The site on this acyl-CoA thioesterase from Bacillales poses a problem of mixed chemistry. It is built largely from β-strands, on which aromatic and aliphatic side chains lie among acidic and basic ones. A binder has to cover the nonpolar surface while leaving each nearby charge with either water or a partner.

Target sequence: MENYRFPSDSKIVSTDQVLINDLNNYNTLFGGVLMKKIDNNATLSARRHARVKECVTASTDSVEFLYPITQSDSVCIESYVVYTGEKSMEIFCKVISEDMITAERKIAAVAFLTFV

Starting minibinder, 94 residues: MITREDLRSLAIIIARIINEVDDLDEFQTAMLSVLREFFREYGDFSEEEIDRRLDKIDDEYEEAADEEDYDDDFDDIFDEVKELIYSNLELRLQ

Predicted complex (target, then binder):
Amino acid sequence: MENYRFPSDSKIVSTDQVLINDLNNYNTLFGGVLMKKIDNNATLSARRHARVKECVTASTDSVEFLYPITQSDSVCIESYVVYTGEKSMEIFCKVISEDMITAERKIAAVAFLTFV
Amino acid sequence: MITREDLRSLAIIIARIINEVDDLDEFQTAMLSVLREFFREYGDFSEEEIDRRLDKIDDEYEEAADEEDYDDDFDDIFDEVKELIYSNLELRLQ
């Protein structure tokens, strides 16, 4: 029996506030902190898709930081599997910032990661 | 032929348009222009098929905009464009 899966089947959404200790000298979220959040979210998408305890990041294929994230923002990370190879998965990650006062939303980053 | 790298590049371009354009009509025009060039460059579609696909997207946008509960949130348009891109790449999850 062959069972097709949709991207939404692996979708993981997390929302966090920005912590003052995670800001750089320009009062924006450190790129490294954001990358950690991205990798954590994408790992859960990969685990959900494959139903495994462990899978590992093989590569970060593409990451674009599009808009700065500030302390006034919440960070919502949305990821899901968008391609499967023979022994690998590609995860798309969309990072959405929302200014908690104005409700303005931006796509702060997009990323593609490969898990094995 | 559309590659995974082409898809990643297009996703970045779309995200930039969403962030930089604050008018829904201007956004729609920019998105349709980018999609036309993308399908022309990387898709195996005739100009007639490209026109048909873009008209379908445009019609769906106009239909959503006419509803009383129209959401001025660009996320809905982004998701529709994303699904169109992925369907043209024969995306399959095993």

All structures and changes in binding described here are computed, not measured.

The binder meets the site with helix 1, helix 4 and its C-terminal loop. Each candidate applies script-chosen substitutions to the working design, meaning the best design so far. Substitutions always refer to the binder, and target residues are labelled as such.

## Candidate 1

Asp73Asn and Phe78Trp alter helix 4, and Leu91Ile alters the terminal loop. Asp73 forms a salt bridge with target Arg105, Phe78 rests against target Lys94 and Ile107, and Leu91 has no stable contact.

The prediction is a neutral change, so the starting design stays. Asn73 loses the bridge, Trp78 trades target Ile107 for Phe92, and Ile91 grazes target Val82. Gains and losses may cancel.

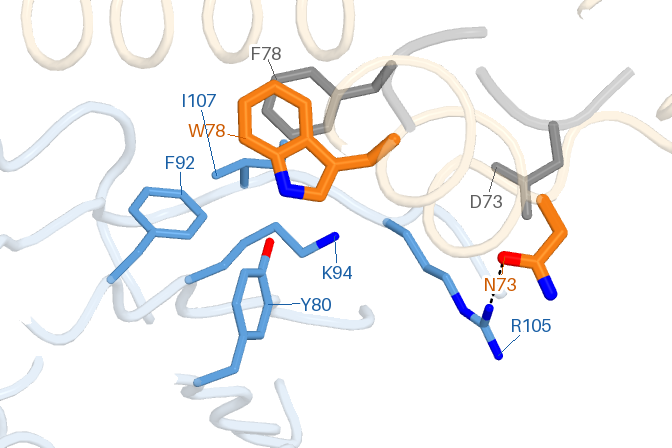
Phe78Trp and Asp73Asn, with old side chains in gray, new ones in orange, and target Tyr80, Phe92, Lys94, Arg105 and Ile107 in blue. The close-ups each come from a single predicted structure, whose polar contacts are dashed; the text follows the consensus of the predictions, so the two can differ.

## Candidate 2

Lys82Gly in helix 4 comes with Leu91Ala and Leu93Ile in the loop. Lys82 hydrogen-bonds to target Tyr80 and touches target Phe92. Unlike the unengaged Leu91, Leu93 nestles against target Arg5 to Pro7 and Val81 to Tyr83.

Predicted engagement with the target fades, and the candidate is dropped. No reliable pose emerges, so contacts cannot explain the loss, although glycine generally destabilizes helices.

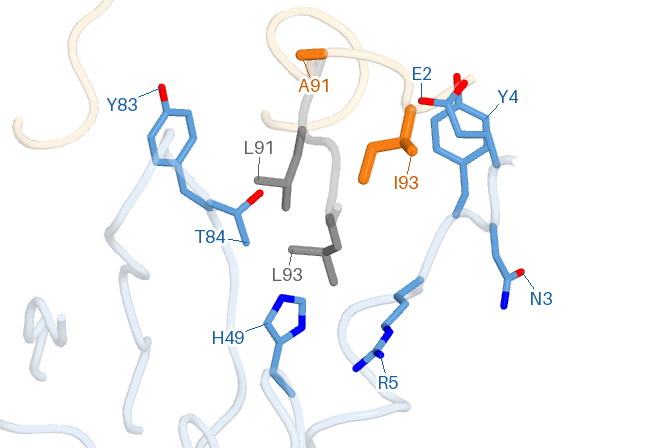
Leu93Ile and Leu91Ala, laid onto the earlier pose near target Tyr4, Arg5, His49, Tyr83 and Thr84.

## Candidate 3

Arg8Asn replaces a helix 1 residue that forms salt bridges with target Asp61 and Glu90 and lies against target Phe112.

Relative to the working design, the modelled interaction is weaker, so Arg8 stays. The new pose is uncertain, but a short, neutral amide presumably cannot replace a long cation between two carboxylates.

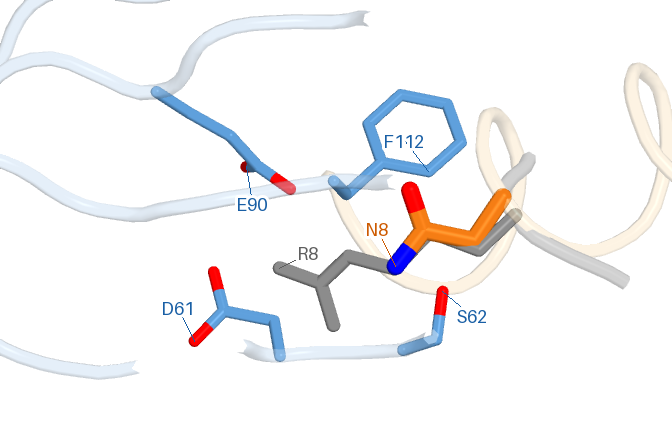
Arg8Asn beside target Asp61, Ser62, Glu90 and Phe112.

## Candidate 4

Glu5Ala and Ala11Leu in helix 1 join Arg92Pro in the loop. Glu5 has no stable contact, Ala11 touches target Phe112, and Arg92 packs against and hydrogen-bonds to target Tyr4.

Predicted binding is better than that of the working design, and all three substitutions are carried forward. Leu11 still meets target Phe112, while Ala5 and Pro92 have no steady partner. Binder Phe74 gains packing against target Arg105 and Lys106, though binder Leu93 loses target Arg5 and Val81. Leucine may cover the aromatic ring more fully, but its contribution is not isolated.

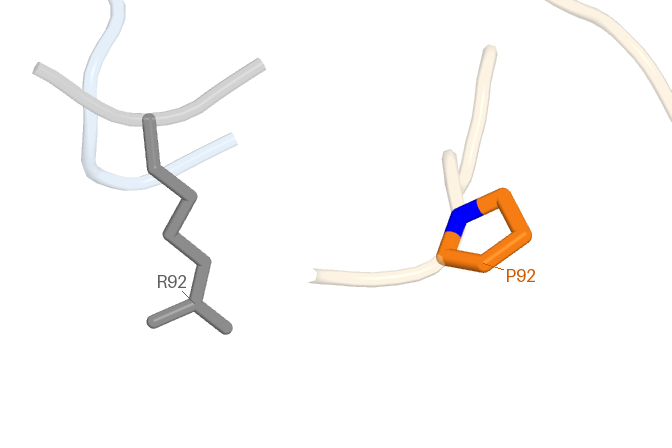
Arg92Pro, with the old binder laid onto the new pose and no target residue close enough to draw.

## Candidate 5

Leu10Ala in helix 1 and Gln94Asn at the C-terminus change residues with no lasting target contact in the working design.

Of the two designs, the working design is the better predicted binder and is kept. Asn94 brushes target Val81 and Val82. Binder Asp72 and Phe74 lose their hold on target Arg105, although binder Asp73 gains a bridge to it. Trimming Leu10 might disturb the binder's own packing.

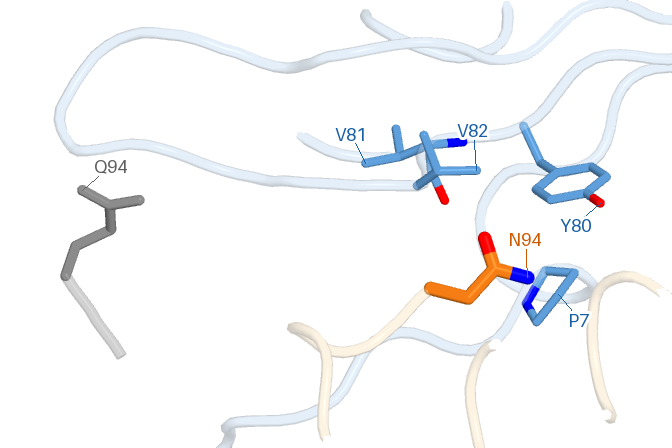
Gln94Asn near target Pro7, Tyr80, Val81 and Val82, with the old binder laid onto the new pose.

## Candidate 6

Tyr86Ala removes a helix 4 ring that only grazes target Val82 and Phe112.

According to the structural model, binding decreases greatly, so Tyr86 stays. Ala86 makes no stable contact, and binder Arg16 stops packing against target Glu64. These small changes do not explain so large a loss; the ring may help support the binder's shape.

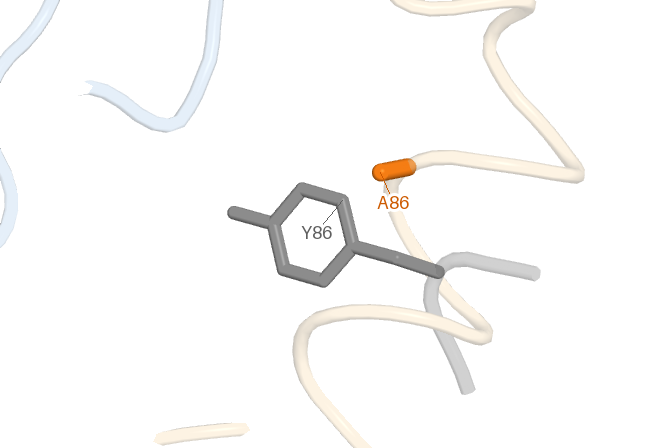
Tyr86Ala, with the old binder laid onto the new pose and no target residue within drawing range.

## Candidate 7

Glu60Tyr in helix 3 accompanies Leu91Phe and Gln94Asn in the loop. None of the old residues steadily touches the target.

The computed result is a large setback, and the candidate is discarded. Phe91 reaches target Tyr83, the other two remain unengaged, and binder Arg16 loses its packing against target Glu64. The contacts leave the cause unclear, and show that an added contact need not improve a design.

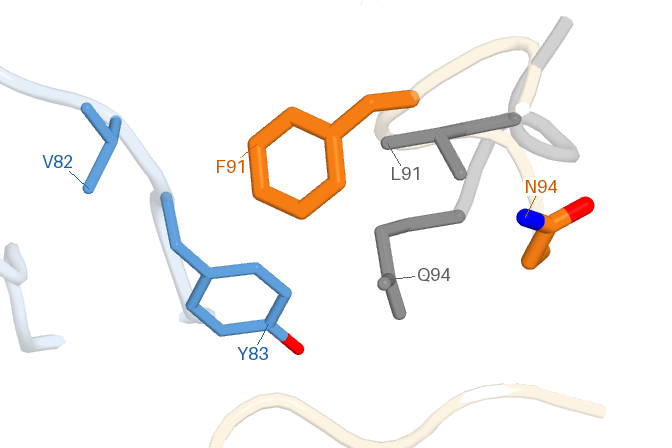
Gln94Asn and Leu91Phe with target Val82 and Tyr83, the old binder laid onto the new pose.

## Candidate 8

Ile12Thr changes a helix 1 residue resting against target Glu64, and Leu54Ile changes a helix 3 residue without a target partner.

Predicted engagement holds about steady, leaving the working design in place. Thr12 still meets target Glu64, and Ile54 remains apart from the target. Threonine is β-branched like isoleucine and may fill the space similarly.

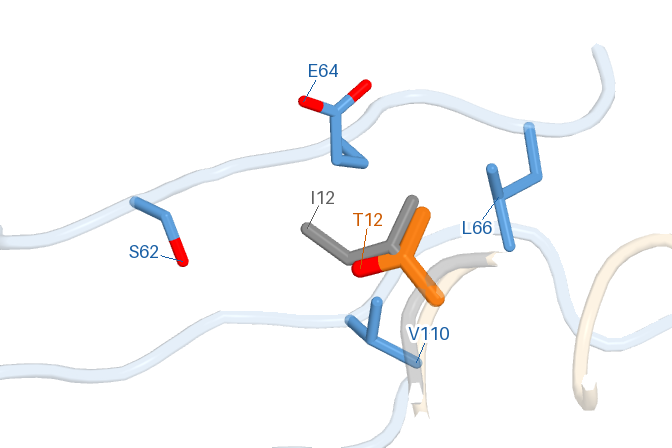
Ile12Thr among target Ser62, Glu64, Leu66 and Val110.

## Candidate 9

Asp73Thr is paired with Leu91Phe. Asp73 now only brushes target Arg105, and Leu91 has no regular partner.

Relative to the working design, the modelled interaction is far weaker, and neither is kept. The pose shifts: Phe91 meets target Tyr83, Thr73 is unengaged, and binder Asp72 and Phe74 release target Arg105. Both candidates containing Phe91 fare very poorly, which casts suspicion on that ring without isolating it.

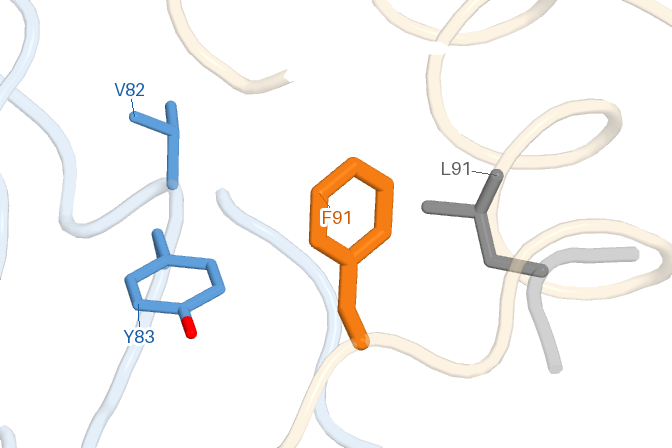
Leu91Phe near target Val82 and Tyr83, with the old binder laid onto the new pose.

## Candidate 10

Leu11Lys and Lys82Arg alter both contact helices. Leu11 lies against target Phe112, while Lys82 hydrogen-bonds to target Tyr80 and packs against it and target Phe92.

Predicted binding is worse than that of the working design, which stays. In a shifted pose, Lys11 touches target Phe92 and Phe112, and Arg82 has no lasting contact. Taking a charge out of water beside these rings may be costly, as may losing the contacts of binder position 82.

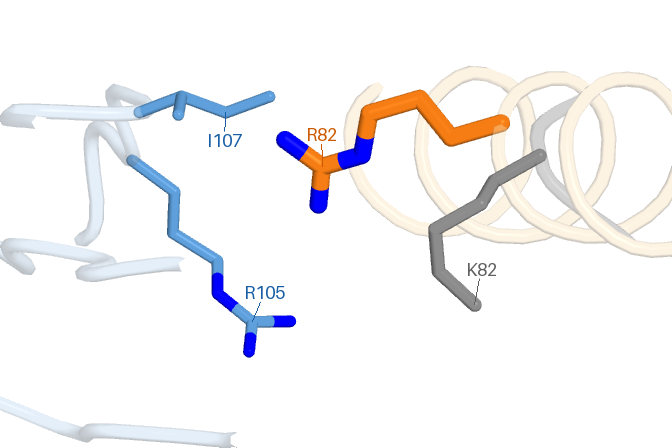
Lys82Arg with target Arg105 and Ile107, the old binder laid onto the new pose.

## Candidate 11

Arg4Thr and Ala15Lys in helix 1 come with Tyr86Lys. Arg4 pairs with target Glu90 and lies against target Tyr83, Ala15 touches target Ile107, and Tyr86 skims target Val82 and Phe112.

Of the two designs, the working design is by far the better predicted binder and is retained. The candidate cannot be placed reliably. A lost salt bridge, crowding at position 15 and removal of Tyr86 are all plausible causes.

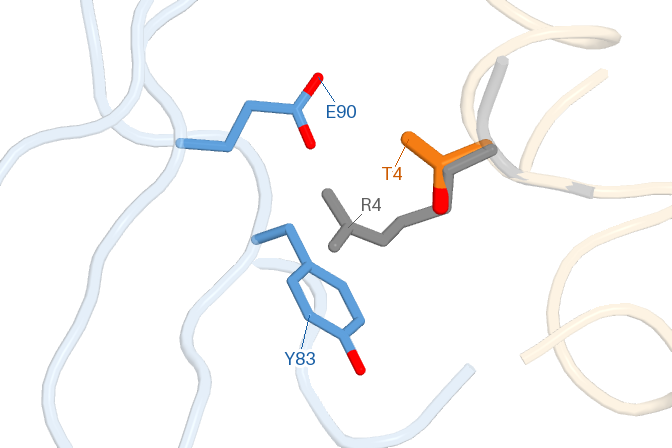
Arg4Thr, laid onto the earlier pose beside target Tyr83 and Glu90.

## Candidate 12

Leu84Ile changes a helix 4 residue with no stable target contact.

According to the structural model, binding is essentially unaffected, and Leu84 stays. Ile84 is equally unengaged, so the swap between isomers probably leaves the interface undisturbed.

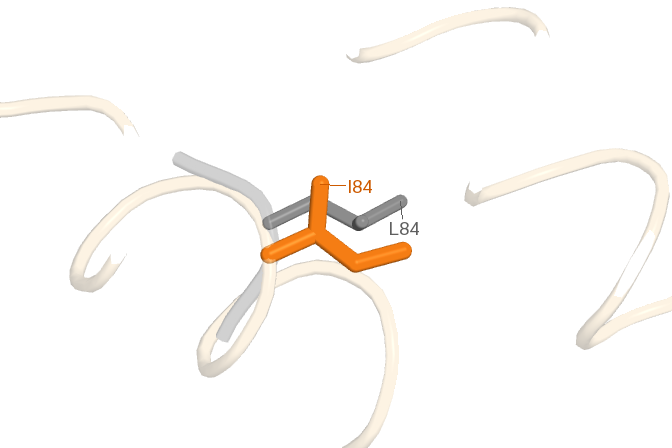
Leu84Ile, with no target residue near enough to show.

## Candidate 13

Ala15Ser is combined with Asp72Tyr in helix 4. Ala15 sits against target Ile107, and Asp72 makes a backbone hydrogen bond to target Arg105.

The prediction is a large setback, and both are rejected. No trustworthy pose is available to explain it. A hydroxyl may suit the nonpolar contact poorly, or the bulky tyrosine may disturb helix 4.

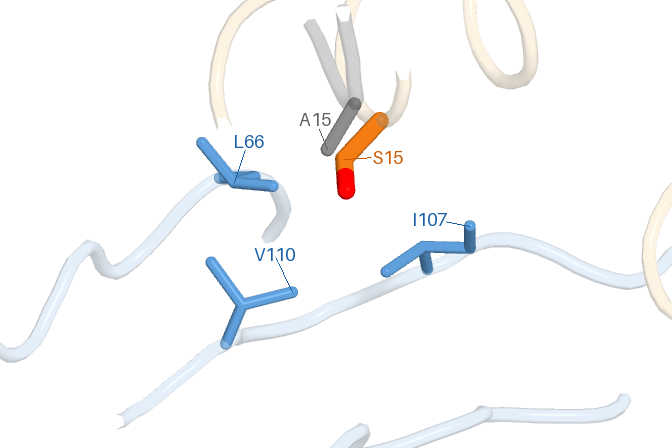
Ala15Ser near target Leu66, Ile107 and Val110.

## Candidate 14

Asp73Asn, Asp75Glu and Asp79Glu all lie in helix 4. Asp73 grazes target Arg105. Asp75 forms a salt bridge with that arginine, touches target Ile96 and makes a backbone hydrogen bond to target Lys94, which also pairs with binder Asp79.

Engagement is expected to remain about level, so the working design is unchanged. Asn73 is unengaged, but both glutamates keep their salt bridges. Glu75 loses the backbone bond, while Glu79 adds a hydrogen bond to target Tyr80 yet remains near the like-charged target Glu78. Charge seems to matter more than length here.

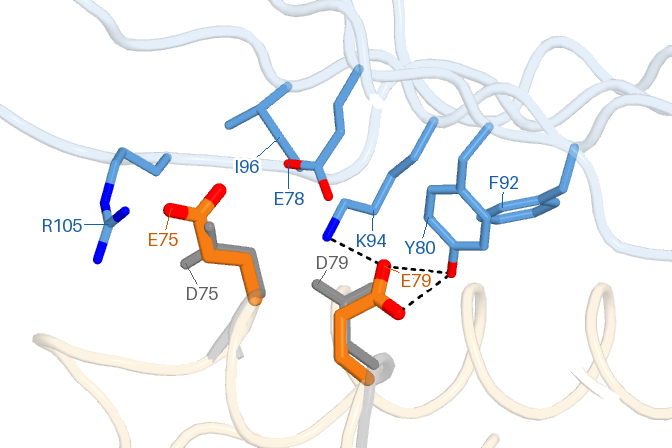
Asp79Glu and Asp75Glu with target Glu78, Tyr80, Lys94, Ile96 and Arg105.

## Candidate 15

Lys82Val comes with Gln94Asn. Lys82 contacts target Tyr80 and Phe92, hydrogen-bonding to the former, while Gln94 has no steady partner.

Relative to the working design, the modelled interaction is stronger, and both are carried forward. Binder Val82 packs against target Pro7 and Tyr80, and Asn94 makes a backbone hydrogen bond to target Thr84. Binder Arg4 also gains target Asp61 and Thr114, and binder Leu11 reaches target Phe92. A compact nonpolar side chain may seat helix 4 better. Asn94 also appears in two weaker candidates, which points toward valine without proving its role.

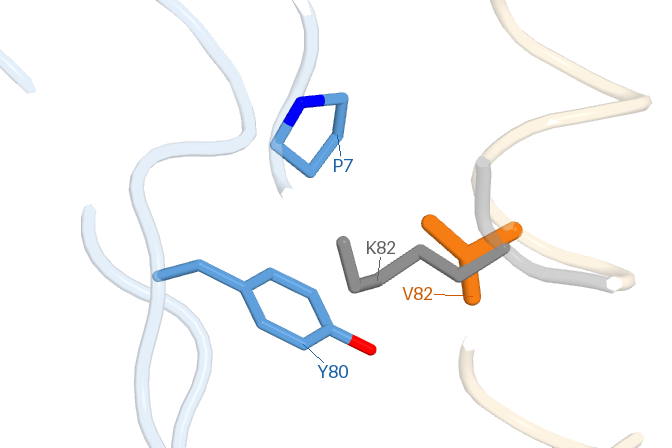
Lys82Val beside target Pro7 and Tyr80, with the old binder laid onto the new pose.

## Candidate 16

Ile12Asn and Arg16Val in helix 1 join Leu91Tyr. Ile12 touches target Glu64 and Phe112, Arg16 bridges to target Glu64 and lies against target Leu66, and Leu91 now skims target Tyr4 and Arg5.

Predicted binding falls below that of the working design, which is kept. Asn12 only brushes target Val110 and Phe112, and neither Val16 nor Tyr91 holds a contact. Losing both the salt bridge and its neighboring packing is a likely cause.

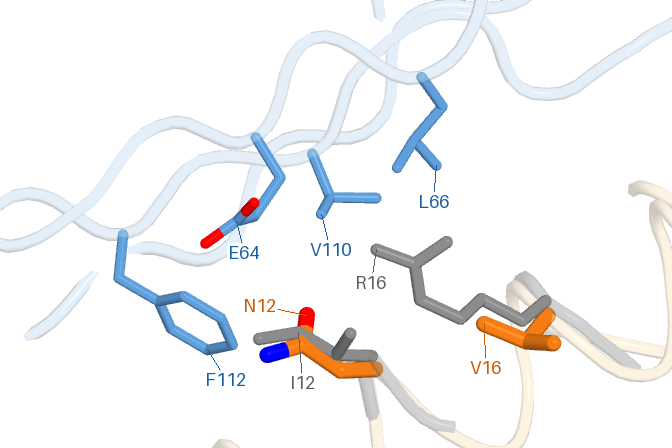
Ile12Asn and Arg16Val with target Glu64, Leu66, Val110 and Phe112.

## Candidate 17

Ile18Gln replaces a helix 1 residue that rests against target Ile107.

Of the two designs, the candidate is the better predicted binder and becomes the working design. Gln18 keeps the contact, and binder Asn19 regains a backbone hydrogen bond to target Lys106, although binder Asp76 approaches the like-charged target Glu78. Glutamine's methylenes may preserve the packing while its amide is more comfortable in water.

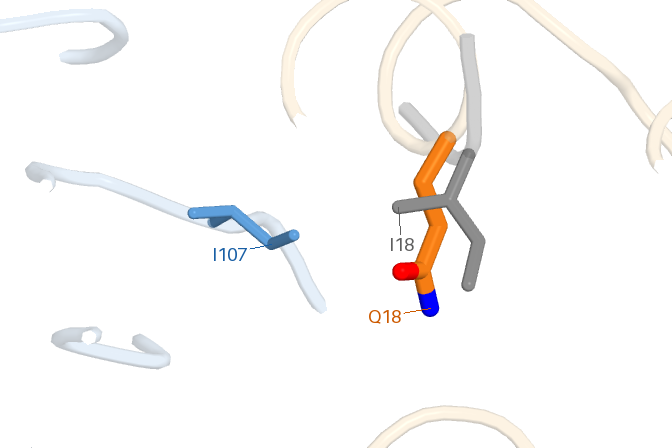
Ile18Gln beside target Ile107.

## Candidate 18

Arg8Gln and Asp75Glu accompany Ser33Asp in helix 2. Arg8 bridges target Asp61 and Glu90 beside target Phe112, Asp75 engages target Lys94, Ile96 and Arg105, and Ser33 has no target partner.

According to the structural model, binding decreases, and none is kept. Gln8 hydrogen-bonds to target Glu90 and still touches target Phe112, but both salt bridges are gone. Glu75 preserves its contacts and Asp33 makes none, so the missing positive charge is the likeliest cause, consistent with Arg8Asn.

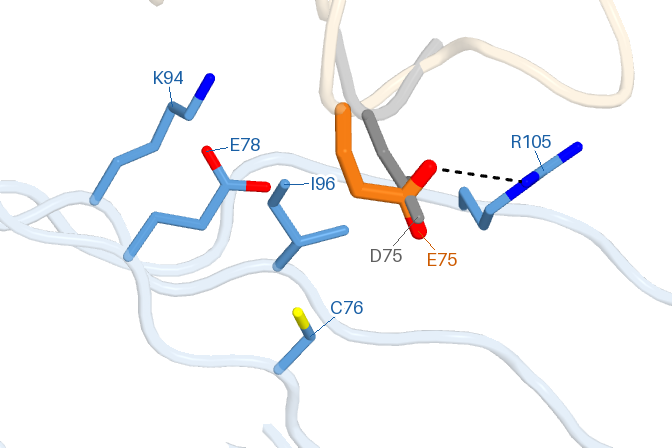
Asp75Glu among target Cys76, Glu78, Lys94, Ile96 and Arg105.

## Candidate 19

Glu60Tyr joins Phe78Val and Glu83Met in helix 4. Glu60, in helix 3, is unengaged. Phe78 lies against target Phe92 and Lys94, while Glu83 touches target Phe6 and hydrogen-bonds to the backbone and side chain of target Ser8.

The computed result is a setback, so the working design stands. Tyr60 finds no partner, Val78 only grazes target Lys94, and Met83 touches target Ser8 without hydrogen bonding. Reduced aromatic packing and lost polar bonds may both contribute.

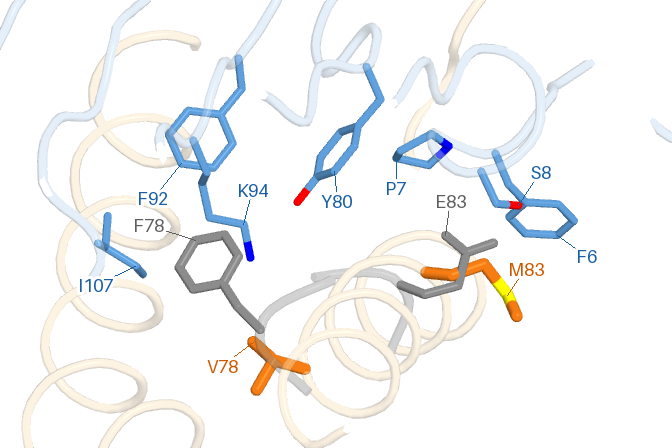
Glu83Met and Phe78Val with target Phe6, Ser8, Tyr80, Phe92 and Lys94.

## The resulting design

The best design carries Glu5Ala, Ala11Leu, Ile18Gln, Lys82Val, Arg92Pro and Gln94Asn. Its interface is confidently modelled, and it is predicted to bind far better than the starting design.

Final sequence: MITRADLRSLLIIIARIQNEVDDLDEFQTAMLSVLREFFREYGDFSEEEIDRRLDKIDDEYEEAADEEDYDDDFDDIFDEVVELIYSNLELPLN

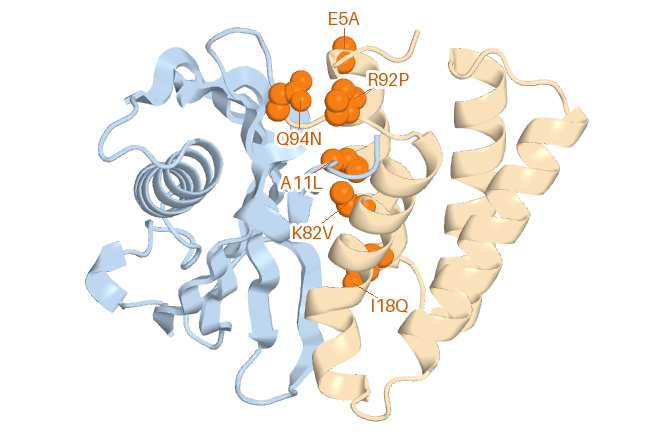
The final complex, with the target in pale blue, the binder in pale orange and side chains that differ from the start as orange spheres.

## What this target wants

On helix 1, the predictions favor arginines flanking a nonpolar center. Binder Arg4 and Arg8 pair with target Asp61 and Glu90, and binder Arg16 with target Glu64; the evidence is clearest for Arg8. Between them, Leu11 and Ile12 cover target Phe112, and the small Ala15 meets target Ile107. Glutamine is preferred to isoleucine at position 18.

On helix 4, they favor acids at positions 75 and 79 for target Arg105 and Lys94, an aromatic ring at 78, compact valine at 82, hydrogen-bonding glutamate at 83 and tyrosine at 86. In the loop, Leu93 supplies broad packing.

The predictions argue most directly against replacing Arg8 with a neutral amide or stripping the ring from Tyr86. More tentatively, because these changes come in combinations, they disfavor lysine at binder position 11, larger or polar residues at 15, glycine or arginine at 82, and aromatic rings at 91.